# Reading an Acidic Helical Surface, One Side Chain at a Time

The problem with this site is that it asks for two kinds of chemistry at once. It is a helical surface studded with acidic side chains, which invite positive charge, but nonpolar and aromatic groups sit among them, and those are best covered by something that sheds water easily. A binder has to serve both within a few turns of helix.

The target is a chemotaxis protein from Campylobacterales, part of the signalling that lets bacteria steer their swimming. The binder is a minibinder of 81 residues. Every structure and every outcome discussed here was computed; nobody has measured how tightly any of these designs bind.

Target sequence: MAIDNSSYDSLENTYVKIQEFFDKNQLKAEHSAMIVKHEELAELLESFDVEALEEQSKDINALHKQLDEIKEVSEKIVENLNDVGDSVSSATKVASGLDEVFLKITKIIV

Starting binder sequence: SEEDRDPNSPAARRRRLRHRKLIGEGYKAARAIRAELGERVTLDELVAEGRRTFRRQALSPEEFDIAMTAFEKQARLLLGQ

This is the structural model for those sequences.
């Protein structure tokens, strides 16, 4: 049975898109939160294992819903990232989106 | 090999994780070294210390470039340049 890694793939894409933004732009003070949380996302990706989560889950349908929510938040981060160059508030939205991912992950692991 | 070009292969995943770690190490080293050298450090002095730090590690030329690119971007932010 194949494991659905679409939530992992979405988080990885978010990581890559944020890195591309950093590569293409001069870093400014408004990006400081994004920089730190981007480093934290790399740590999350290192340990994020859907197969392990499914093996430990007491309710597989609830787990899948939670993983889908994480995927949705991560896709929204990429959408907001497109606007960071134009708006200081968009950098804050990206950082807040990453915090939401981290919060949702915490609820799954616990 | 064909496995090495598969983006989902174990080798490709290890390579991505290694590069991500080096980027993070570059950012962290810039913050740490700037804190150690103080507010009066110049960009050139900070970058030179970063180069010495990463030269002491067993890094390939590509890995060194990844770490130092991240280091320099963070250093410029820290110094407002």
């Amino acid at each position: 049975m194949a494991i659905d890694n679409s939530s992992y793939d979405s988080l990885e894409n978010t990581y890559v898109k944020i890195q591309e933004f950093f590569d293409k732009n001069q870093l400014k003070a408004e990006h400081s939160a994004m920089i730190v949380k981007h480093e934290e996302l790399a740590e999350l990706l290192e340990s994020f294992d859907v197969e392990a989560l499914e093996e430990q889950s007491k309710d597989i349908n609830a787990l899948h819903k939670q993983l889908d929510e994480i995927k949705e938040v991560s896709e929204k981060i990429v959408e907001n990232l497109n606007d960071v160059g134009d708006s200081v508030s968009s950098a804050t939205k990206v950082a807040s989106g990453l915090d939401e991912v981290f919060l949702k992950i915490t609820k799954i692991i616990v | 090999s064909e496995e090495d070009r598969d983006p989902n292969s174990p080798a490709a995943r290890r390579r991505r994780l290694r590069h991500r770690k080096l980027i993070g190490e570059g950012y962290k080293a810039a913050r740490a070294i700037r804190a150690e050298l103080g507010e009066r450090v110049t960009l050139d002095e900070l970058v030179a210390e970063g180069r010495r730090t990463f030269r002491r590690q067993a890094l390939s030329p590509e890995e060194f470039d990844i770490a130092m690119t991240a280091f320099e971007k963070q250093a410029r932010l820290l110094l407002g340049q």

On the target, the acids included Asp9, Glu12, Asp23, Glu39, Glu43 and Glu46. The nonpolar and aromatic groups included Tyr8, Tyr15, Phe22, Ile35 and Leu45, and a loop ran through Asn25, Gln26, Leu27 and Lys28.

The starting binder met this surface mainly with its first helix. There, Arg16 and Arg20 formed salt bridges with the target's Glu12, Lys28 with Glu43, and Arg31 with Glu39. Binder Leu17 lay against Glu46, Ile23 against Gln19, and Tyr27 against Ile35 and Glu39. From the third helix, Lys73 and Leu77 reached the loop. This was the first baseline.

## 1. Ile23→Phe

Binder residue 23 sits midway along the first helix, where Ile23 rested against the target's Gln19. The edit replaced a branched aliphatic side chain with a larger, aromatic one.

The edit was expected to hurt, and the baseline stayed as it was. The model did not settle on a placement that could be trusted, so no new contacts can be read. One possible reason is size: a phenyl ring may be more than the space beside Gln19 accommodates.

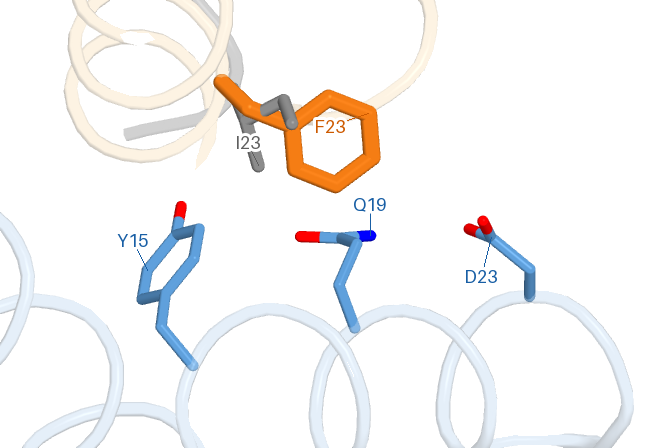
Ile23→Phe in close-up, with the old side chain in gray, the new one in orange and the target's Tyr15, Gln19 and Asp23 in blue. These views use one predicted model apiece and draw its polar contacts as dashes; a bond that most other predictions lack is treated as absent in the text.

## 2. Leu77→Gln

Leu77, on the binder's third helix, covered the target's Leu27 and Lys28. Gln is similar in length but ends in a polar amide.

Predicted binding was weaker, and Leu77 was kept. The variant's pose was too uncertain to show what Gln77 would touch. The likely cost was polarity, since an amide is a poorer partner than an aliphatic chain for the target's Leu27.

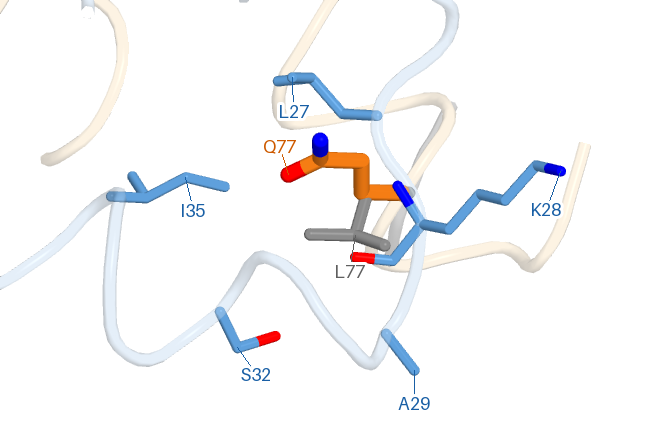
Leu77→Gln, laid onto the earlier design's pose, with the target's Leu27, Lys28, Ala29, Ser32 and Ile35.

## 3. Tyr27→Glu

Tyr27, on the first helix, lay against the target's Ile35 and Glu39. The edit exchanged its aromatic ring for a negatively charged carboxylate.

This variant, too, was expected to bind less well than the baseline, which did not change. Its interface could not be modelled with confidence. Charge offers a plausible reason: Glu27 would bring a negative group towards the target's own Glu39 and give up the ring that covered Ile35.

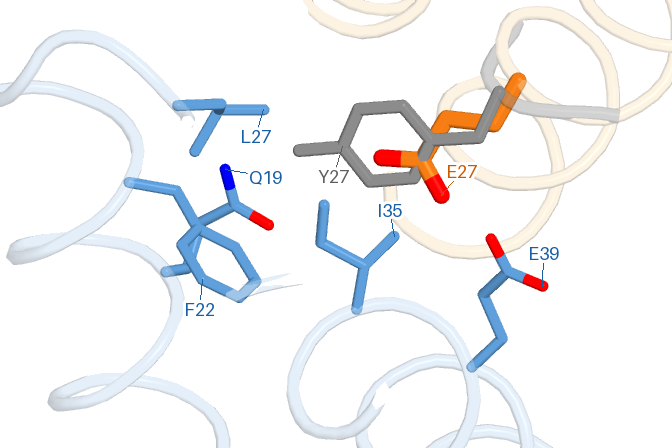
Tyr27→Glu, laid onto the earlier design's pose, with the target's Gln19, Phe22, Leu27, Ile35 and Glu39.

## 4. Lys73→Asp

Lys73, on the third helix, did two jobs. Its side chain hydrogen-bonded to the target's backbone at Phe22 and Asn25, and it also packed against Phe22 and Leu27. Asp is shorter and carries the opposite charge.

The edit was expected to hurt, so Lys73 remained. No dependable set of contacts emerged for Asp73. The shorter side chain probably could not cover the same ground.

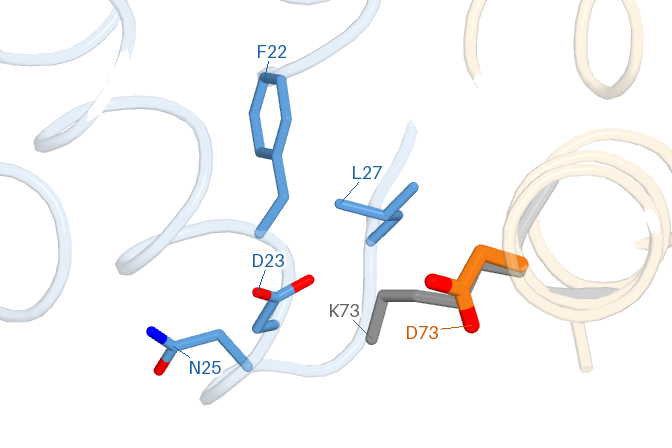
Lys73→Asp, laid onto the earlier design's pose, with the target's Phe22, Asp23, Asn25 and Leu27.

## 5. Arg31→Lys

Arg31, towards the end of the interface on the first helix, formed a salt bridge with the target's Glu39. Lys keeps the positive charge but swaps the broad guanidinium group for a compact amine.

Predicted binding was weaker, and the baseline held. The variant's placement was unreliable, so the fate of the salt bridge is unknown. If the prediction is sound, positive charge alone may not be enough here, and the larger head group of Arg may matter.

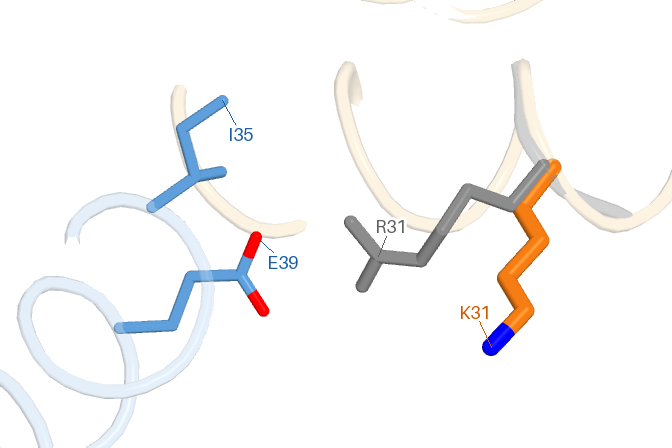
Arg31→Lys, laid onto the earlier design's pose, with the target's Ile35 and Glu39.

## 6. Lys73→Met

This edit returned to Lys73, with its hydrogen bonds to the target's backbone at Phe22 and Asn25 and its packing on Phe22 and Leu27. Met is a long side chain like Lys, but uncharged and nonpolar.

The variant was expected to do worse than the baseline, and Lys73 stayed. Again the model gave no pose firm enough to interpret. Met could still cover nonpolar groups, but it could not replace the hydrogen bonds made by the Lys side chain, which may be what was missed.

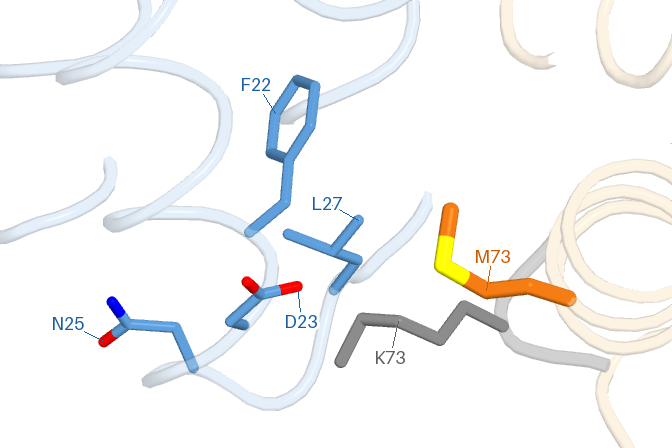
Lys73→Met, with the target's Phe22, Asp23, Asn25 and Leu27.

## 7. Leu77→Met

Leu77 still covered the target's Leu27 and Lys28. This edit kept the side chain nonpolar but made it longer and unbranched.

Predicted binding was far stronger. Met77 was carried forward, and the starting sequence with this single edit became the new baseline. Met77 touched the same two target residues, Leu27 and Lys28. Its flexible, nonpolar chain suits such a surface, but the contacts do not explain why the expected gain was so large.

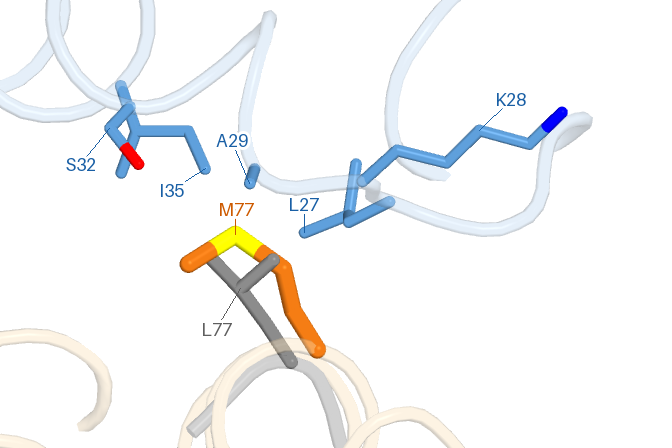
Leu77→Met, with the target's Leu27, Lys28, Ala29, Ser32 and Ile35.

## 8. Arg20→Glu

In the Met77 baseline, Arg20 on the first helix packed against the target's Glu12 and Tyr15 and formed a salt bridge with Glu12. The edit reversed its charge.

It was expected to hurt badly, and Arg20 was retained. The binder shifted on the target. Glu20 lay against Glu12, Tyr15 and Val16, and its backbone hydrogen-bonded to the target's Gln19. Binder Arg13 gained a salt bridge with Asp9 and packing on Asn5, while Arg16 packed on Glu12. In exchange, Tyr27 lost Ile35 and Glu39, and Lys28 lost its salt bridge with Glu43. Repulsion between Glu20 and the target's Glu12 probably drove the change.

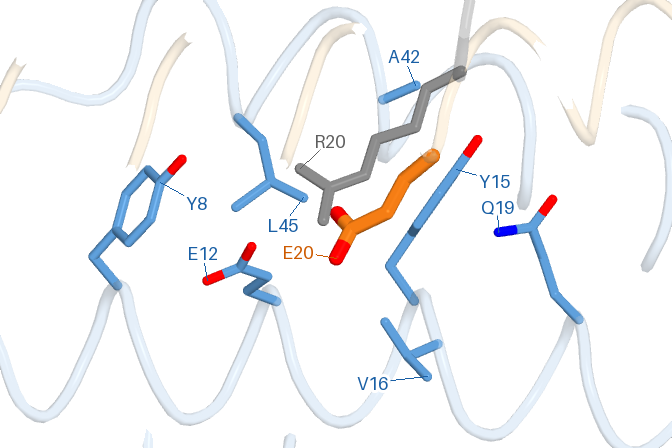
Arg20→Glu, with the target's Tyr8, Glu12, Tyr15, Val16, Gln19, Ala42 and Leu45.

## 9. Tyr27→Leu

Tyr27 packed against the target's Ile35 and Glu39. Leu is nonpolar and smaller, with neither a ring nor a hydroxyl.

Predicted binding was much weaker, and the baseline kept its Tyr. The variant had no well-defined pose. Leu could in principle still meet Ile35, so the loss may reflect the smaller surface it offers in place of the aromatic ring.

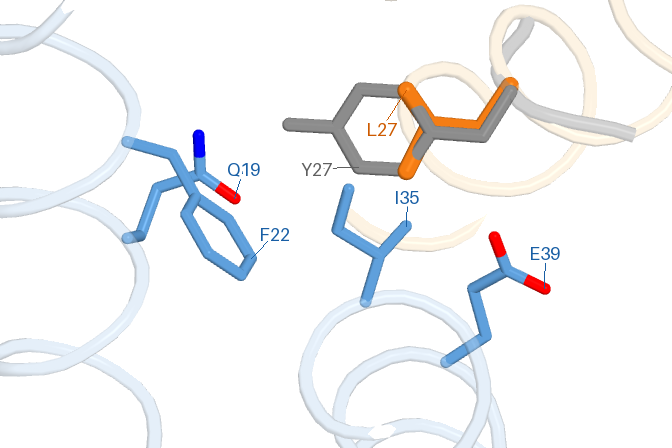
Tyr27→Leu, laid onto the earlier design's pose, with the target's Gln19, Phe22, Ile35 and Glu39.

## 10. Arg31→Val

Arg31 held its salt bridge with the target's Glu39. Val is short, branched and uncharged.

The edit was expected to be strongly harmful, and Arg31 stayed in place. What Val31 would contact remained unclear. It cannot form a salt bridge, so Glu39 was probably left without its charged partner.

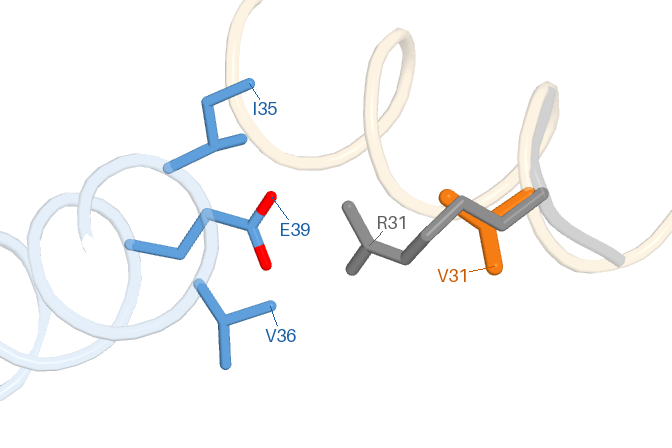
Arg31→Val, laid onto the earlier design's pose, with the target's Ile35, Val36 and Glu39.

## 11. Lys73→Arg

In the current baseline, the Lys73 side chain hydrogen-bonded to the target's backbone at Phe22 and Asn25 and packed on Leu27. Arg preserves the positive charge on a larger head group.

Predicted binding was weaker, and Lys73 was kept. This time the new contacts could be seen. Arg73 packed on Phe22, Asp23 and Leu27 and formed a salt bridge with the target's Asp23. Met77 gained contact with Ile35, while binder Ile23 lost Gln19. The hydrogen bonds to the loop backbone were gone, and the new salt bridge may not have made up for them.

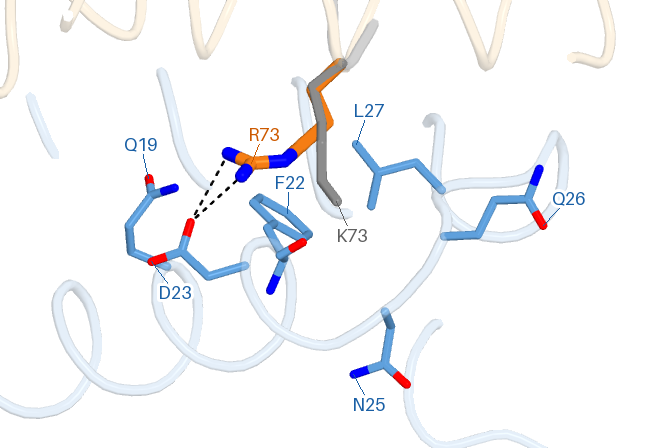
Lys73→Arg, with the target's Phe22, Asp23, Asn25, Leu27, Gln19 and Gln26.

## 12. Arg31→Lys, with Met77 in place

The edit from the fifth variant was tried again, now in the Met77 baseline. Arg31 made the same salt bridge with the target's Glu39.

The edit was expected to hurt, this time by a wide margin, and Arg31 was retained. Once more, the variant's contacts could not be resolved. The new background did not rescue Lys, which again suggests that this position needs more than a positive charge.

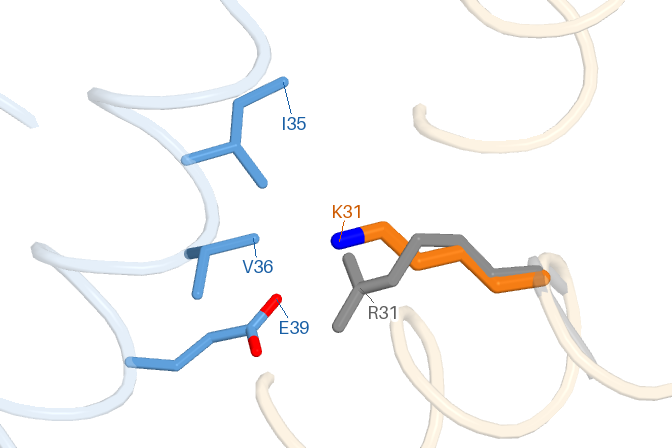
Arg31→Lys, laid onto the earlier design's pose, with the target's Ile35, Val36 and Glu39.

## 13. Arg13→Leu

Arg13 lies near the start of the first helix and made only slight contact with the target's Tyr8. The edit replaced its charge with a nonpolar side chain.

Predicted binding was far weaker, and the baseline was unchanged. No trustworthy pose was found. So large a loss is hard to explain from so small a contact, though losing a positive charge near an acidic surface may have contributed.

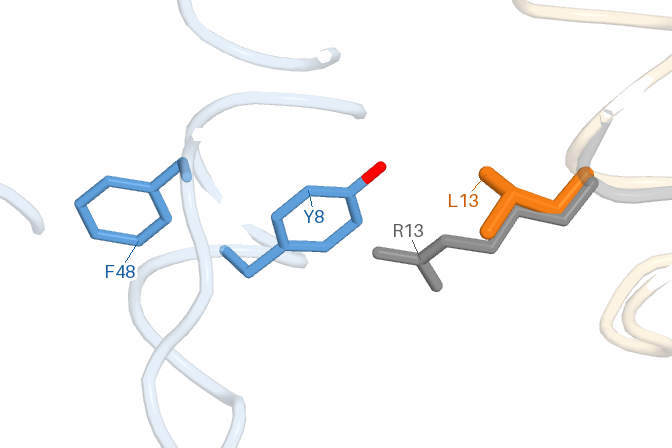
Arg13→Leu, laid onto the earlier design's pose, with the target's Tyr8 and Phe48.

## 14. Ile23→Thr

Ile23 rested against the target's Gln19. Thr is also branched, but it is smaller and carries a hydroxyl.

The edit was expected to help. Thr23 joined Met77 in the new baseline. Thr23 itself only grazed the target's Tyr15 and Gln19, while Lys73 regained packing on Phe22. A smaller side chain may simply fit more easily here, but these contacts account for little of the predicted gain.

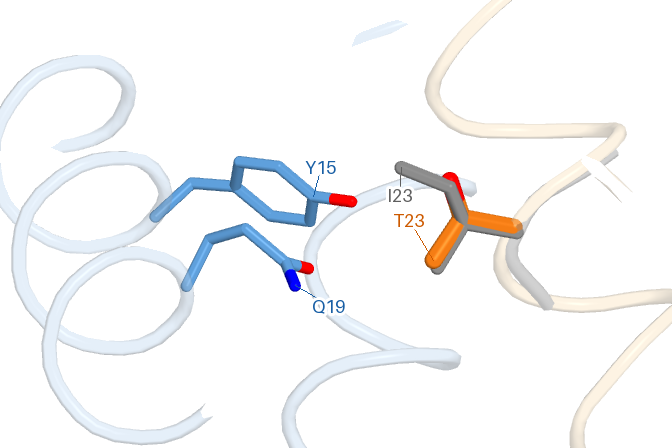
Ile23→Thr, with the target's Tyr15 and Gln19.

## 15. Arg20→Met

Arg20 packed on the target's Glu12 and Tyr15 and held a salt bridge with Glu12. Met gives up the charge but keeps a long, flexible chain.

Predicted binding was stronger, so Met20 was carried forward alongside Met77 and Thr23. Met20 kept its packing on Glu12 and Tyr15 and added the target's Leu45, while Arg13 now packed on Tyr8. Nonpolar contact with Leu45 and Tyr15 probably outweighed the lost salt bridge.

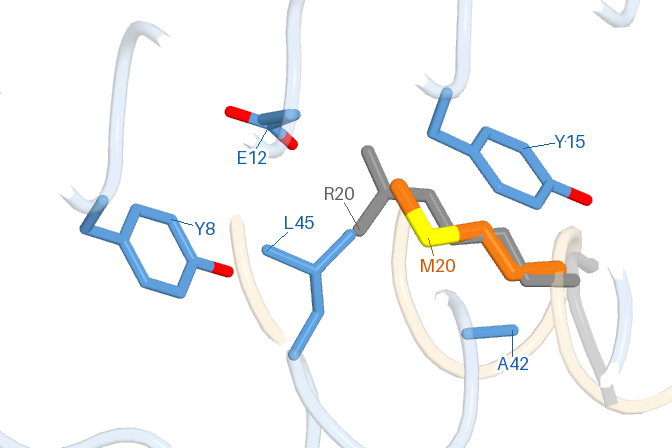
Arg20→Met, with the target's Tyr8, Glu12, Tyr15, Ala42 and Leu45.

## 16. Arg13→Leu, with Met20 and Thr23 in place

Arg13 now packed on the target's Tyr8, a fuller contact than when this edit was first tried. Leu again removed the charge.

The edit was expected to hurt severely, and Arg13 stayed. The modelled binder took up a different pose, with Leu13 against the target's Phe102 and Thr106, well along the chain from the original site. Without its charge, residue 13 may have favored a more nonpolar setting.

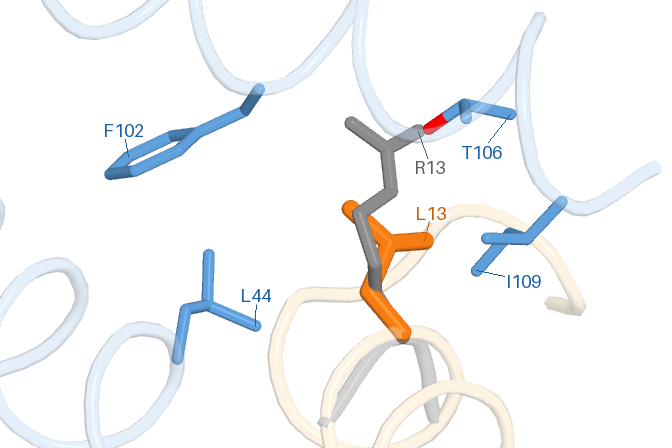
Arg13→Leu, with the old binder laid onto the new pose and the target's Leu44, Phe102, Thr106 and Ile109.

## 17. Tyr27→Leu, with Met20 and Thr23 in place

By now Tyr27 was more deeply engaged. It hydrogen-bonded to the target's Gln19 and packed on Phe22, Ile35 and Glu39. Leu could offer only nonpolar contact.

Predicted binding was far weaker, and Tyr27 was kept. The model could not place the variant reliably. Leu lacks both the ring and the hydroxyl, so it probably could not match Tyr's mix of packing and polar contact.

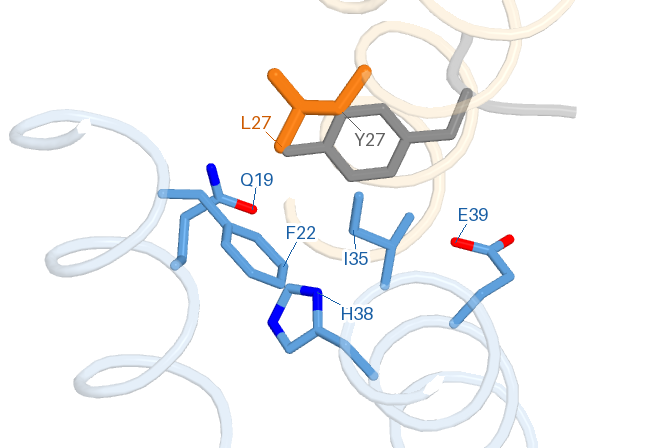
Tyr27→Leu, with the target's Gln19, Phe22, Ile35, His38 and Glu39.

## The design that came through

The overall best was the baseline carrying Leu77→Met/Ile23→Thr/Arg20→Met. Its binding was predicted to be far stronger than that of the starting design.

Final binder sequence: SEEDRDPNSPAARRRRLRHMKLTGEGYKAARAIRAELGERVTLDELVAEGRRTFRRQALSPEEFDIAMTAFEKQARMLLGQ

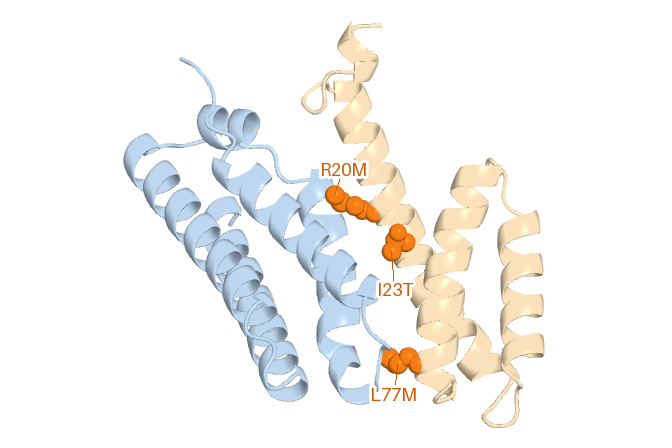
The whole final complex, with the target in pale blue, the binder in pale orange and the side chains that differ from the start shown as orange spheres.

## What this surface asks of a binder

The predictions favor a first helix that mixes charge with nonpolar cover. At position 31, keep Arg facing the target's Glu39; neither Lys nor Val was an adequate substitute. At position 13, keep Arg near Tyr8, since Leu was expected to hurt badly in both backgrounds, though the contacts only partly show why. Arg16 and Lys28 form salt bridges with Glu12 and Glu43, and Leu17 packs on Leu45 and Glu46. Those three were never varied, so their importance is inferred from contacts alone.

Position 20 favors a long nonpolar side chain. Met reached Leu45 and was preferred to Arg, whereas Glu put like charges together beside Glu12. Position 27 calls for Tyr, whose ring and hydroxyl serve Phe22, Ile35, Glu39 and Gln19 together; Glu and Leu both fell short. Position 23 favored Thr over Ile, while Phe was expected to hurt, which hints that smaller is better, though Phe was tried only in the starting background.

On the third helix, position 73 calls for Lys, hydrogen-bonded to the loop backbone at Phe22 and Asn25. Asp, Met and Arg were all expected to be worse, even though Arg found a salt bridge of its own. Position 77 favors flexible, nonpolar Met over Leu against Leu27 and Lys28, and polar Gln was expected to hurt.

The broader lesson is to avoid adding negative charge against these acids, and not to assume that every salt bridge is worth keeping or that one positive residue can stand in for another.